# Swapping side chains on a minibinder against a DUF192 protein

A tyrosine on a β-strand was the landmark of this site, with small hydrophobic residues nearby and an arginine-bearing helix off to one side. The target was a DUF192 domain-containing protein from a Latescibacteria bacterium, possibly just one domain of it, and the binder was a 76-residue minibinder.

Target sequence: MSVHNKTRGTMLAKHLLTLNSNTYSTLRSLNRAGIPKNCALWIAPCRAIYTVGLKKTVDIAFLNRHGRVVSLYRNFPPDCIADSASGAVSAVELPPDALSESDTDVGDTIELDPT

Starting binder: DEDEYLVIRFLKKDKDKLIELVKKNRPEILDALKEVVKEIEEEEDEEDSVYLFIYSSKSKKIIGRIGGKGDIFIFQ

Co-folded model of the target and the binder:
């Protein structure tokens, strides 16, 4: 499953990570090493993300129920709170610079593509 | 009308840092957070154990947890 910016015609990630039965080892790895290149962590439901104890910066896009970006953060620092003020229902965490490299901005529509 | 969920991810050793962030930015969740922090302080796991809590704004409770014992509470 991949993550696309439908509005821009760009790809955000080739591989989607989710919180599931393998979540603890995934969570520990992501905390230490950051999100791998070409991966995205999809978190739903989610309106705010706390980065306490993370070791690396992260790009974050908050999506409404239609998959539209309502807030985003580029290179968001550890030990902070990324909050969305606009009715976000999910979030996508990405490696640093992924939002800029995909030309992603507020108002864009993000689509999960089963590939 | 939809419930809003806060995903609170932290290391056990950083629980005091988490509480200070919540006091400053989201004091309304502080009571619920302190309850679950007390529970993890009693656990026999490492200080670098990773925890993830899910807080529901509608129910005003922690409704999900990953970490420590590895339990996941299913949303209802």
């Amino acid at each position: 499953m991949s993550v696309h910016n439908k509005t821009r015609g760009t790809m955000l990630a080739k591989h989607l990570l989710t919180l599931n039965s393998n979540t603890y080892s995934t969570l520990r790895s992501l905390n230490r090493a950051g999100i791998p290149k070409n991966c995205a962590l999809w978190i739903a439901p989610c309106r705010a993300i706390y980065t306490v104890g993370l070791k690396k910066t992260v790009d974050i896009a908050f999506l409404n129920r239609h998959g539209r970006v309502v807030s985003l953060y580029r290179n968001f620092p550890p030990d902070c709170i990324a909050d969305s003020a606009s009715g976000a229902v999910s979030a996508v965490e990405l490696p640093p610079d992924a939002l800029s490299e995909s030309d992603t901005d507020v108002g864009d529509t993000i689509e999960l593509d089963p590939t | 009308d939809e419930d809003e969920y806060l995903v609170i991810r932290f290391l056990k050793k950083d629980k005091d840092k988490l509480i200070e962030l919540v006091k400053k930015n989201r004091p309304e969740i502080l009571d619920a957070l302190k309850e679950v922090v007390k529970e993890i302080e009693e656990e026999e796991d490492e200080e670098d154990s990773v925890y993830l809590f899910i807080y529901s704004s509608k129910s005003k409770k922690i409704i999900g947890r990953i970490g420590g014992k590895g339990d996941i509470f299913i949303f209802q």

Every structure and every rise or fall in binding here came from computation, and none was checked by measurement.

At the start, the binder's first strand lay alongside the target's strand, with binder Tyr5 and Val7 making backbone hydrogen bonds to target Arg47, Ala48 and Tyr50. Each step applied swaps to the running best, and all swaps refer to the binder.

## Step 1: E4G+V7L

Following E4G+V7L, the target was predicted to be bound worse than by the starting design. Binder loop residue Glu4 had formed a salt bridge with target Arg47, while Val7 rested against target Ile43 and Cys46. The variant could not be placed reliably, and either swap could have been responsible.

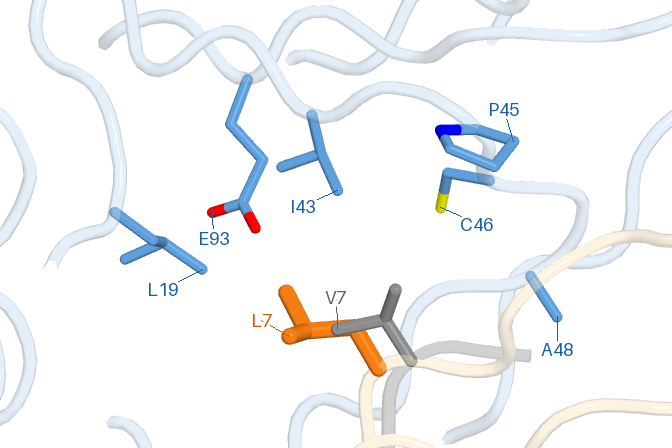
V7L near target Ile43, Pro45 and Cys46, with the old side chain gray, the new one orange and target residues blue. Here and below, any dashes link polar atoms that lie close in one sampled model; a bond that most other predictions lack is treated as absent in the text.

## Step 2: E2A

With E2A present, the binder's modelled hold on the target stayed about the same. Neither glutamate nor alanine made a lasting contact from this N-terminal loop position, and the swap was not kept.

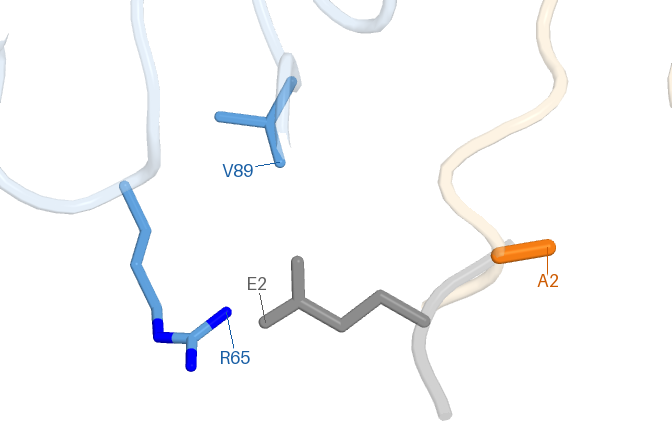
E2A with target Arg65 and Val89.

## Step 3: K17R+V50M

Against the running best, K17R+V50M was predicted to make a poorer binder. Lys17, on the binder's first helix, had paired with target Asp79, and Val50, on its second strand, had touched target Leu27 and Arg28. Both replacements were larger, but no trustworthy arrangement emerged to show whether that mattered.

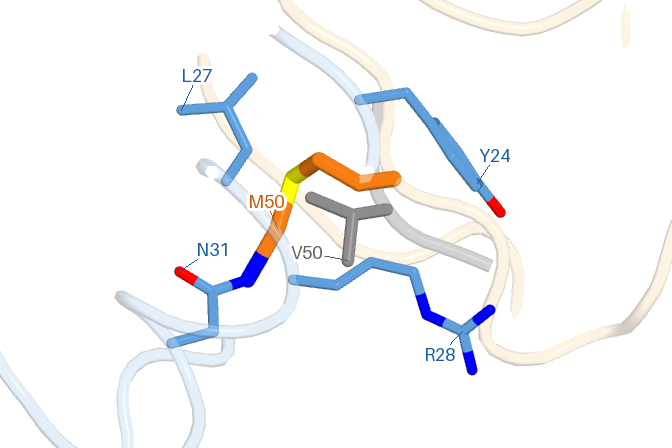
V50M with target Tyr24, Leu27, Arg28 and Asn31.

## Step 4: E4Y

Introducing E4Y raised the predicted affinity, and this became the running best. The binder gave up its salt bridge to target Arg47, but Tyr4 still lay against that residue, and binder Val50 gained contact with target Asn31. An aromatic ring can cover much of an arginine side chain, which may have been worth more than an exposed charge pair.

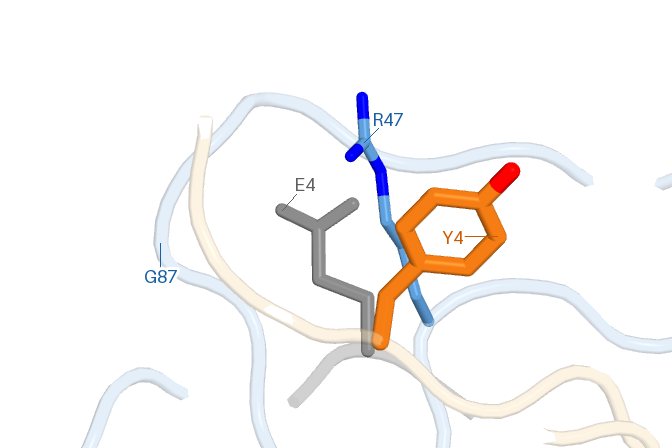
E4Y with target Arg47 and Gly87.

## Step 5: L11K

Following L11K, the target was expected to be bound far worse than by the running best. Leu11, on the binder's first strand, had touched target Gly53, and the lysine variant had no dependable docked structure. Repulsion from nearby target Lys55 or the loss of a hydrophobic contact could have contributed.

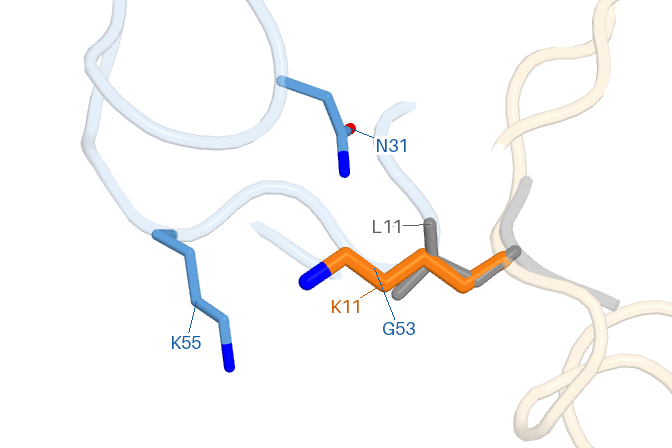
L11K with target Asn31, Gly53 and Lys55.

## Step 6: L11Y+R26K

With L11Y+R26K present, the predicted hold loosened. Binder Tyr11 kept the contact with target Gly53 and added Asn31. In a binder loop, Lys26 kept the salt bridge to target Asp83 without the old arginine's closeness to target Arg47. Those changes looked harmless, but binder Arg9 lost contact with target Leu27, and neither swap could be singled out.

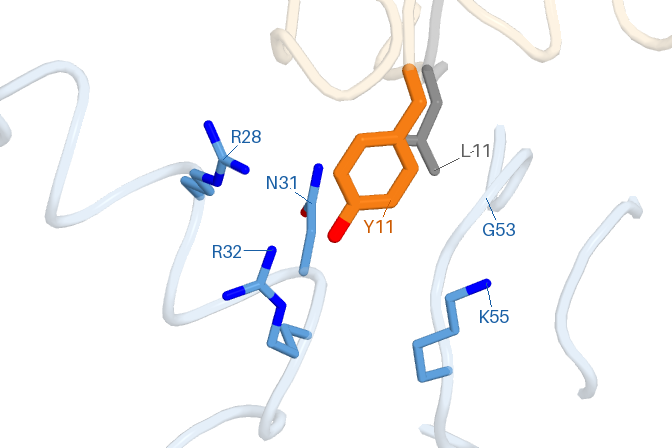
L11Y with target Arg28, Asn31, Arg32, Gly53 and Lys55.

## Step 7: L6H+D71N

Against the running best, L6H+D71N was predicted to make a better binder, and both swaps were carried forward. Leu6, on the first strand, had only grazed target Ala48 and Tyr50. His6 sat against both and hydrogen-bonded to Tyr50, while binder loop position 71 made no lasting contact before or after.

Binder Tyr5 also gained a backbone bond to target Ala48, and Ile29 reached target Tyr50, though contacts with target Leu54, Gly53 and Ile81 were lost. Histidine, offering both a ring and a polar group, seemed the likelier contributor, but it was not tested alone.

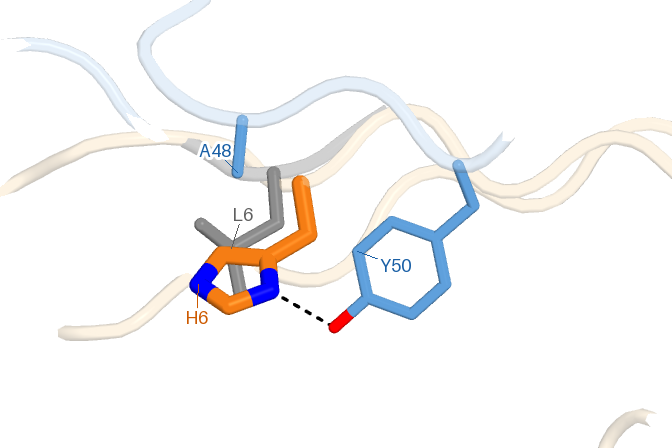
L6H with target Ala48 and Tyr50.

## Step 8: L18Y

Introducing L18Y sharply lowered the computed affinity. Leu18, on the binder's first helix, had touched target Tyr50 and Val52. Tyr18 kept Val52 and hydrogen-bonded to its backbone, but lost Tyr50. Binder Val7 also lost its backbone bond to target Tyr50, and Phe10 left target Val52. The bulky ring probably pushed the paired strands apart.

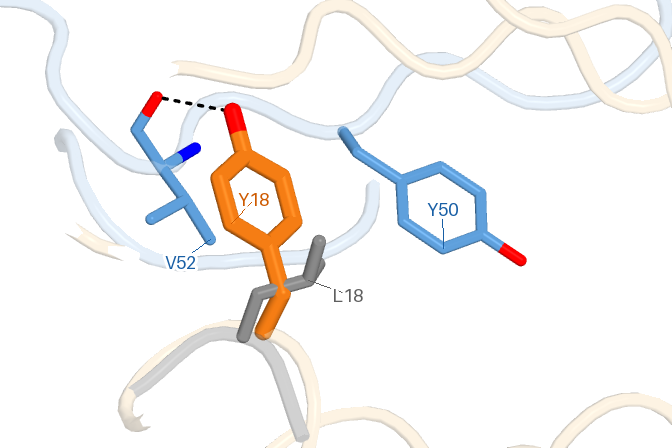
L18Y with target Tyr50 and Val52.

## Step 9: I8Y+N25M

Following I8Y+N25M, the target was predicted to be bound far worse. Binder Ile8 had leaned on target Tyr50 from the first strand, while Asn25 on the helix only brushed target Ile81. Crowding at Tyr50 was plausible, but with paired swaps and no reliable structure it remained a guess.

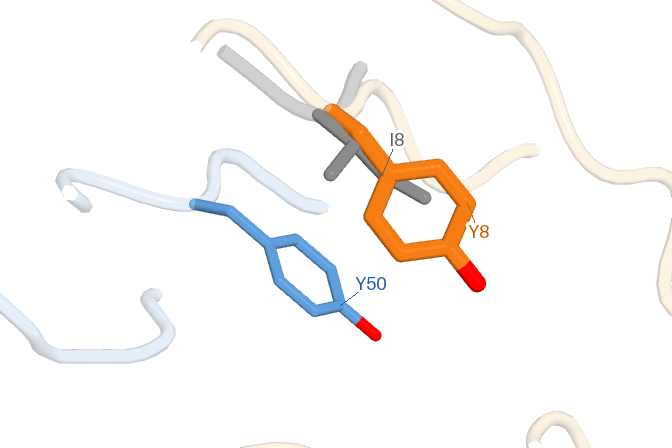
I8Y with target Tyr50.

## Step 10: D48E

With D48E present, the modelled hold barely changed, and the swap was dropped. Binder loop residue Asp48 had formed a salt bridge with target Arg28, whereas the longer glutamate found no steady partner. Binder Tyr5 also lost its bond to target Ala48. Apparently neither contact was essential here.

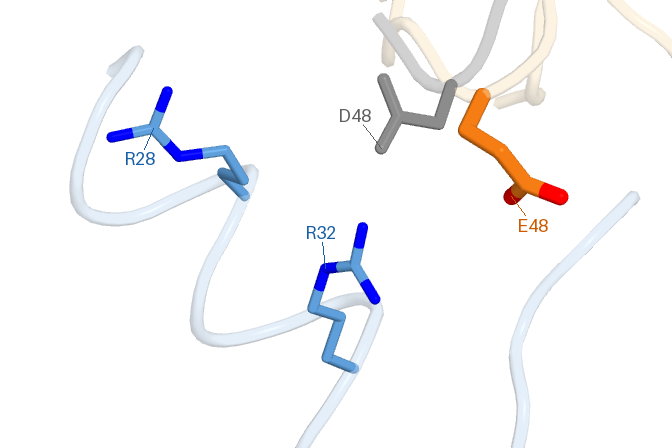
D48E with target Arg28 and Arg32.

## Step 11: F73L

Against the running best, F73L was predicted to leave binding essentially unchanged, and it was not retained. Binder Phe73, in a loop, had touched target Asn20 and Ser21, while leucine reached only Asn20. The ring seemed dispensable at this polar patch.

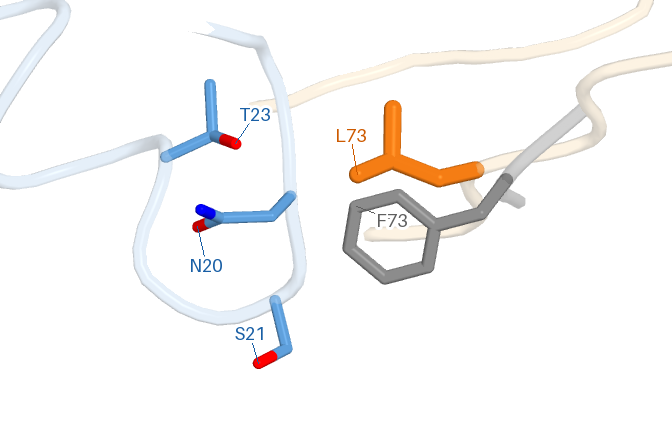
F73L with target Asn20, Ser21 and Thr23.

## Step 12: L18A

Introducing L18A greatly raised the predicted affinity, giving a new running best. Binder Ala18 still touched target Val52 but no longer reached Tyr50. Binder Arg9 gained a hydrogen bond to target Asn31, and Leu11 also came against that residue, although a few contacts elsewhere disappeared.

Taken with L18Y, this suggested that space was limiting: tyrosine fared much worse than leucine, and alanine much better. Removing bulk probably let the binder settle more comfortably against the target.

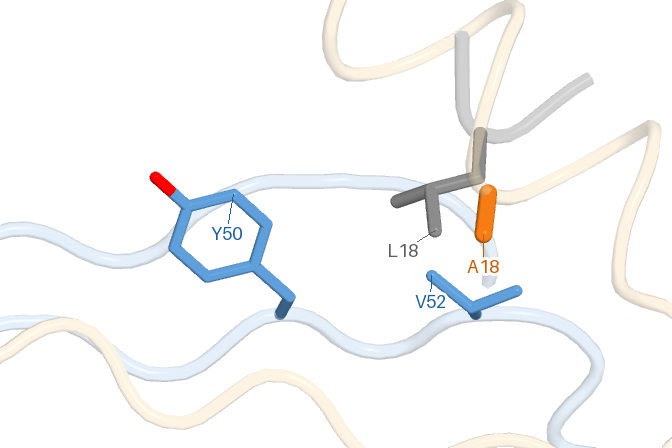
L18A with target Tyr50 and Val52.

## Step 13: V7I

Following V7I, the target was expected to be bound far worse. Binder Ile7 still touched target Ile43 and Cys46, but its backbone bond to Tyr50 was gone, as was the bond from binder Tyr5 to target Ala48. One extra carbon in a snug spot seemed enough to disturb the strand pairing.

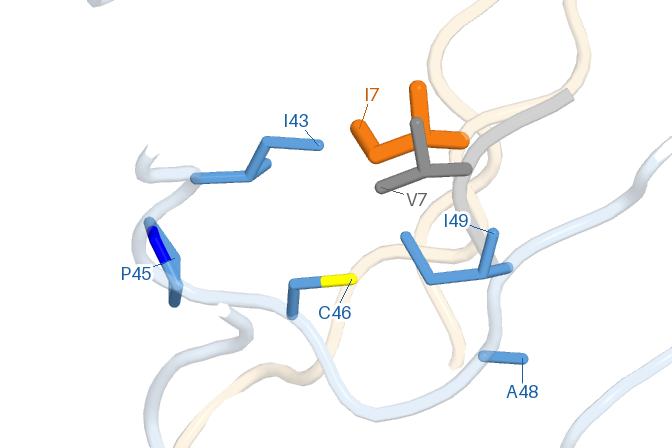
V7I with target Ile43, Pro45, Cys46, Ala48 and Ile49.

## Step 14: F75L

With F75L present, the computed hold stayed about level, and the swap was set aside. Phe75, near the binder's C-terminus, had rested on target Pro45, and leucine made no steady contact. That ring contact apparently contributed little.

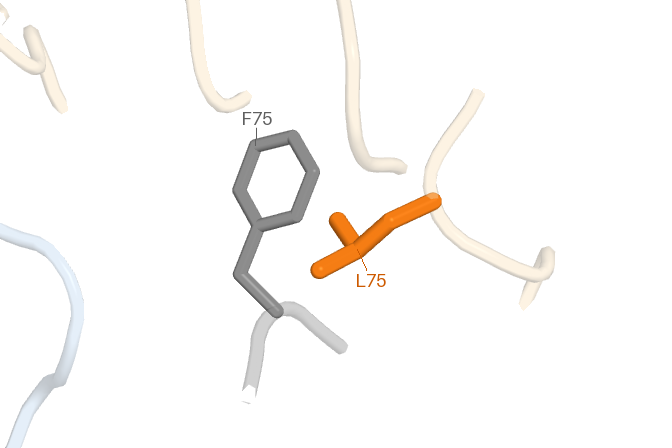
F75L, with the old binder overlaid on the new pose and no target residue near enough to draw.

## Step 15: H6F+R9V

Against the running best, H6F+R9V was predicted to make a much poorer binder. Binder His6 had hydrogen-bonded to target Tyr50, while Arg9 bonded to target Asn31 and formed a salt bridge with Glu93. Neither new side chain could make such bonds. That offered a likely explanation, though the complex could not be modelled with confidence and the swaps were not separated.

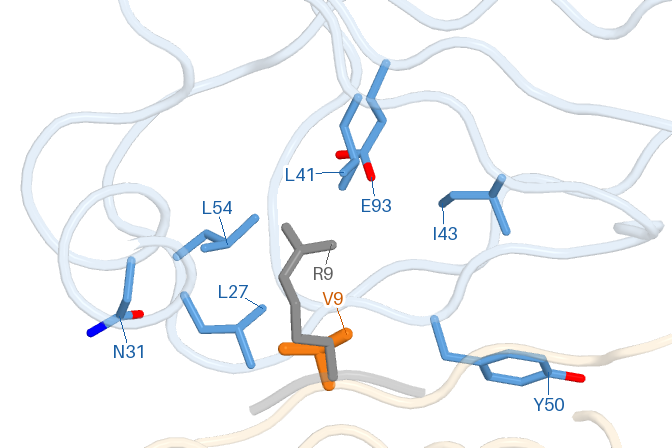
R9V with target residues including Leu27, Asn31 and Glu93.

## Step 16: I8E

Introducing I8E steeply lowered the predicted affinity. Binder Glu8 still touched target Tyr50, but Leu21 lost that residue as Ile29 regained it, and Leu11 left target Arg32. A charge was probably costly among the hydrophobic side chains around the tyrosine.

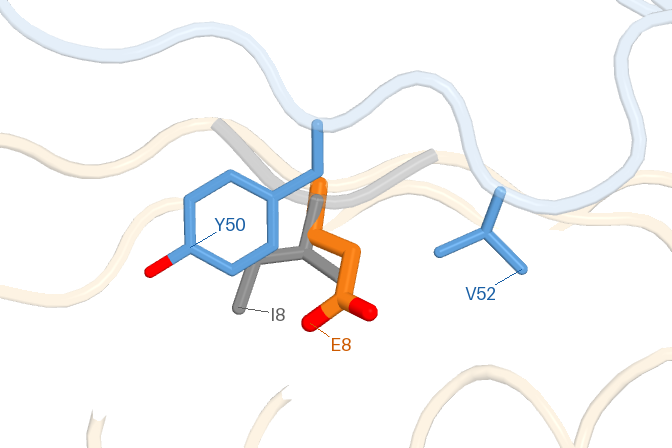
I8E with target Tyr50 and Val52.

## Step 17: V7M

Following V7M, the target was predicted to be bound worse. Binder Met7 kept both backbone bonds and the contact with target Ile43, but traded Cys46 for Ile49. Binder Tyr4 gained a hydrogen bond to target Arg47. Methionine's flexibility may have made its bulk less disruptive than isoleucine's, while still fitting less well than valine.

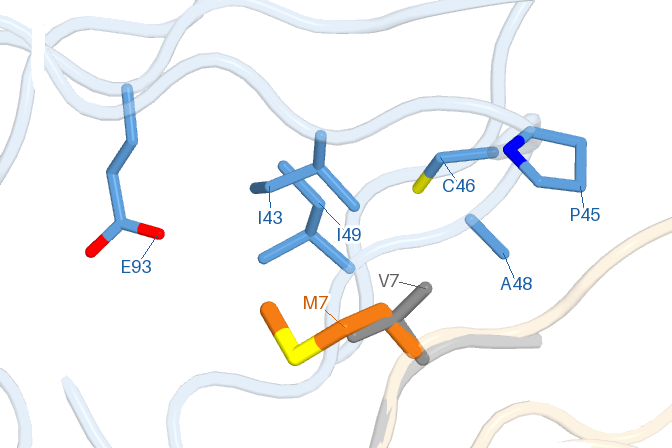
V7M with target residues including Ile43, Cys46 and Ile49.

## Step 18: Y5F+R9L

With Y5F+R9L present, the modelled hold loosened. Binder Phe5 reproduced the tyrosine's backbone bonds and its contact with target Pro45. Leu9 still touched target Asn31 but lost the hydrogen bond and the Glu93 salt bridge, and binder Ile66 left target Leu27. Losing the arginine seemed the likelier cause, although it was not isolated.

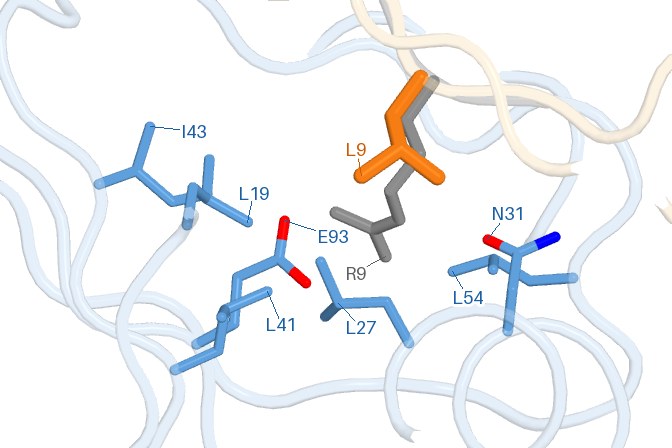
R9L with target residues including Leu27, Asn31 and Glu93.

## The final design

The overall best came from step 12 and carried E4Y+L6H+L18A+D71N. It was predicted to bind far better than the starting design, with a confidently modelled interface.

Final binder: DEDYYHVIRFLKKDKDKAIELVKKNRPEILDALKEVVKEIEEEEDEEDSVYLFIYSSKSKKIIGRIGGKGNIFIFQ

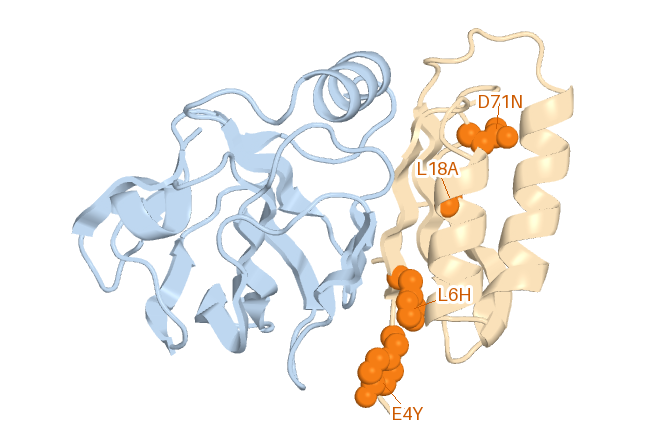
The final complex, with the target pale blue, the binder pale orange and the changed side chains as orange spheres.

## What this target wants

The predictions favored a binder whose first strand paired with target Arg47, Ala48 and Tyr50 through the backbones of positions 5 and 7. Valine suited position 7 best, and every larger replacement fared worse, although leucine was only tried in a pair.

Around target Tyr50 and Val52, they favored hydrophobic isoleucine at binder position 8, small alanine at 18 and, less certainly, hydrogen-bonding histidine at 6. Tyrosine at 4 suited target Arg47, and leucine at 11 was never bettered. Arginine at 9, reaching target Asn31 and Glu93, looked worth keeping, though it was only replaced alongside other swaps.

The things to avoid were extra bulk at binder positions 7 and 18, an acid at 8 and lysine at 11. The swaps tried at 2, 48, 73 and 75 made little predicted difference.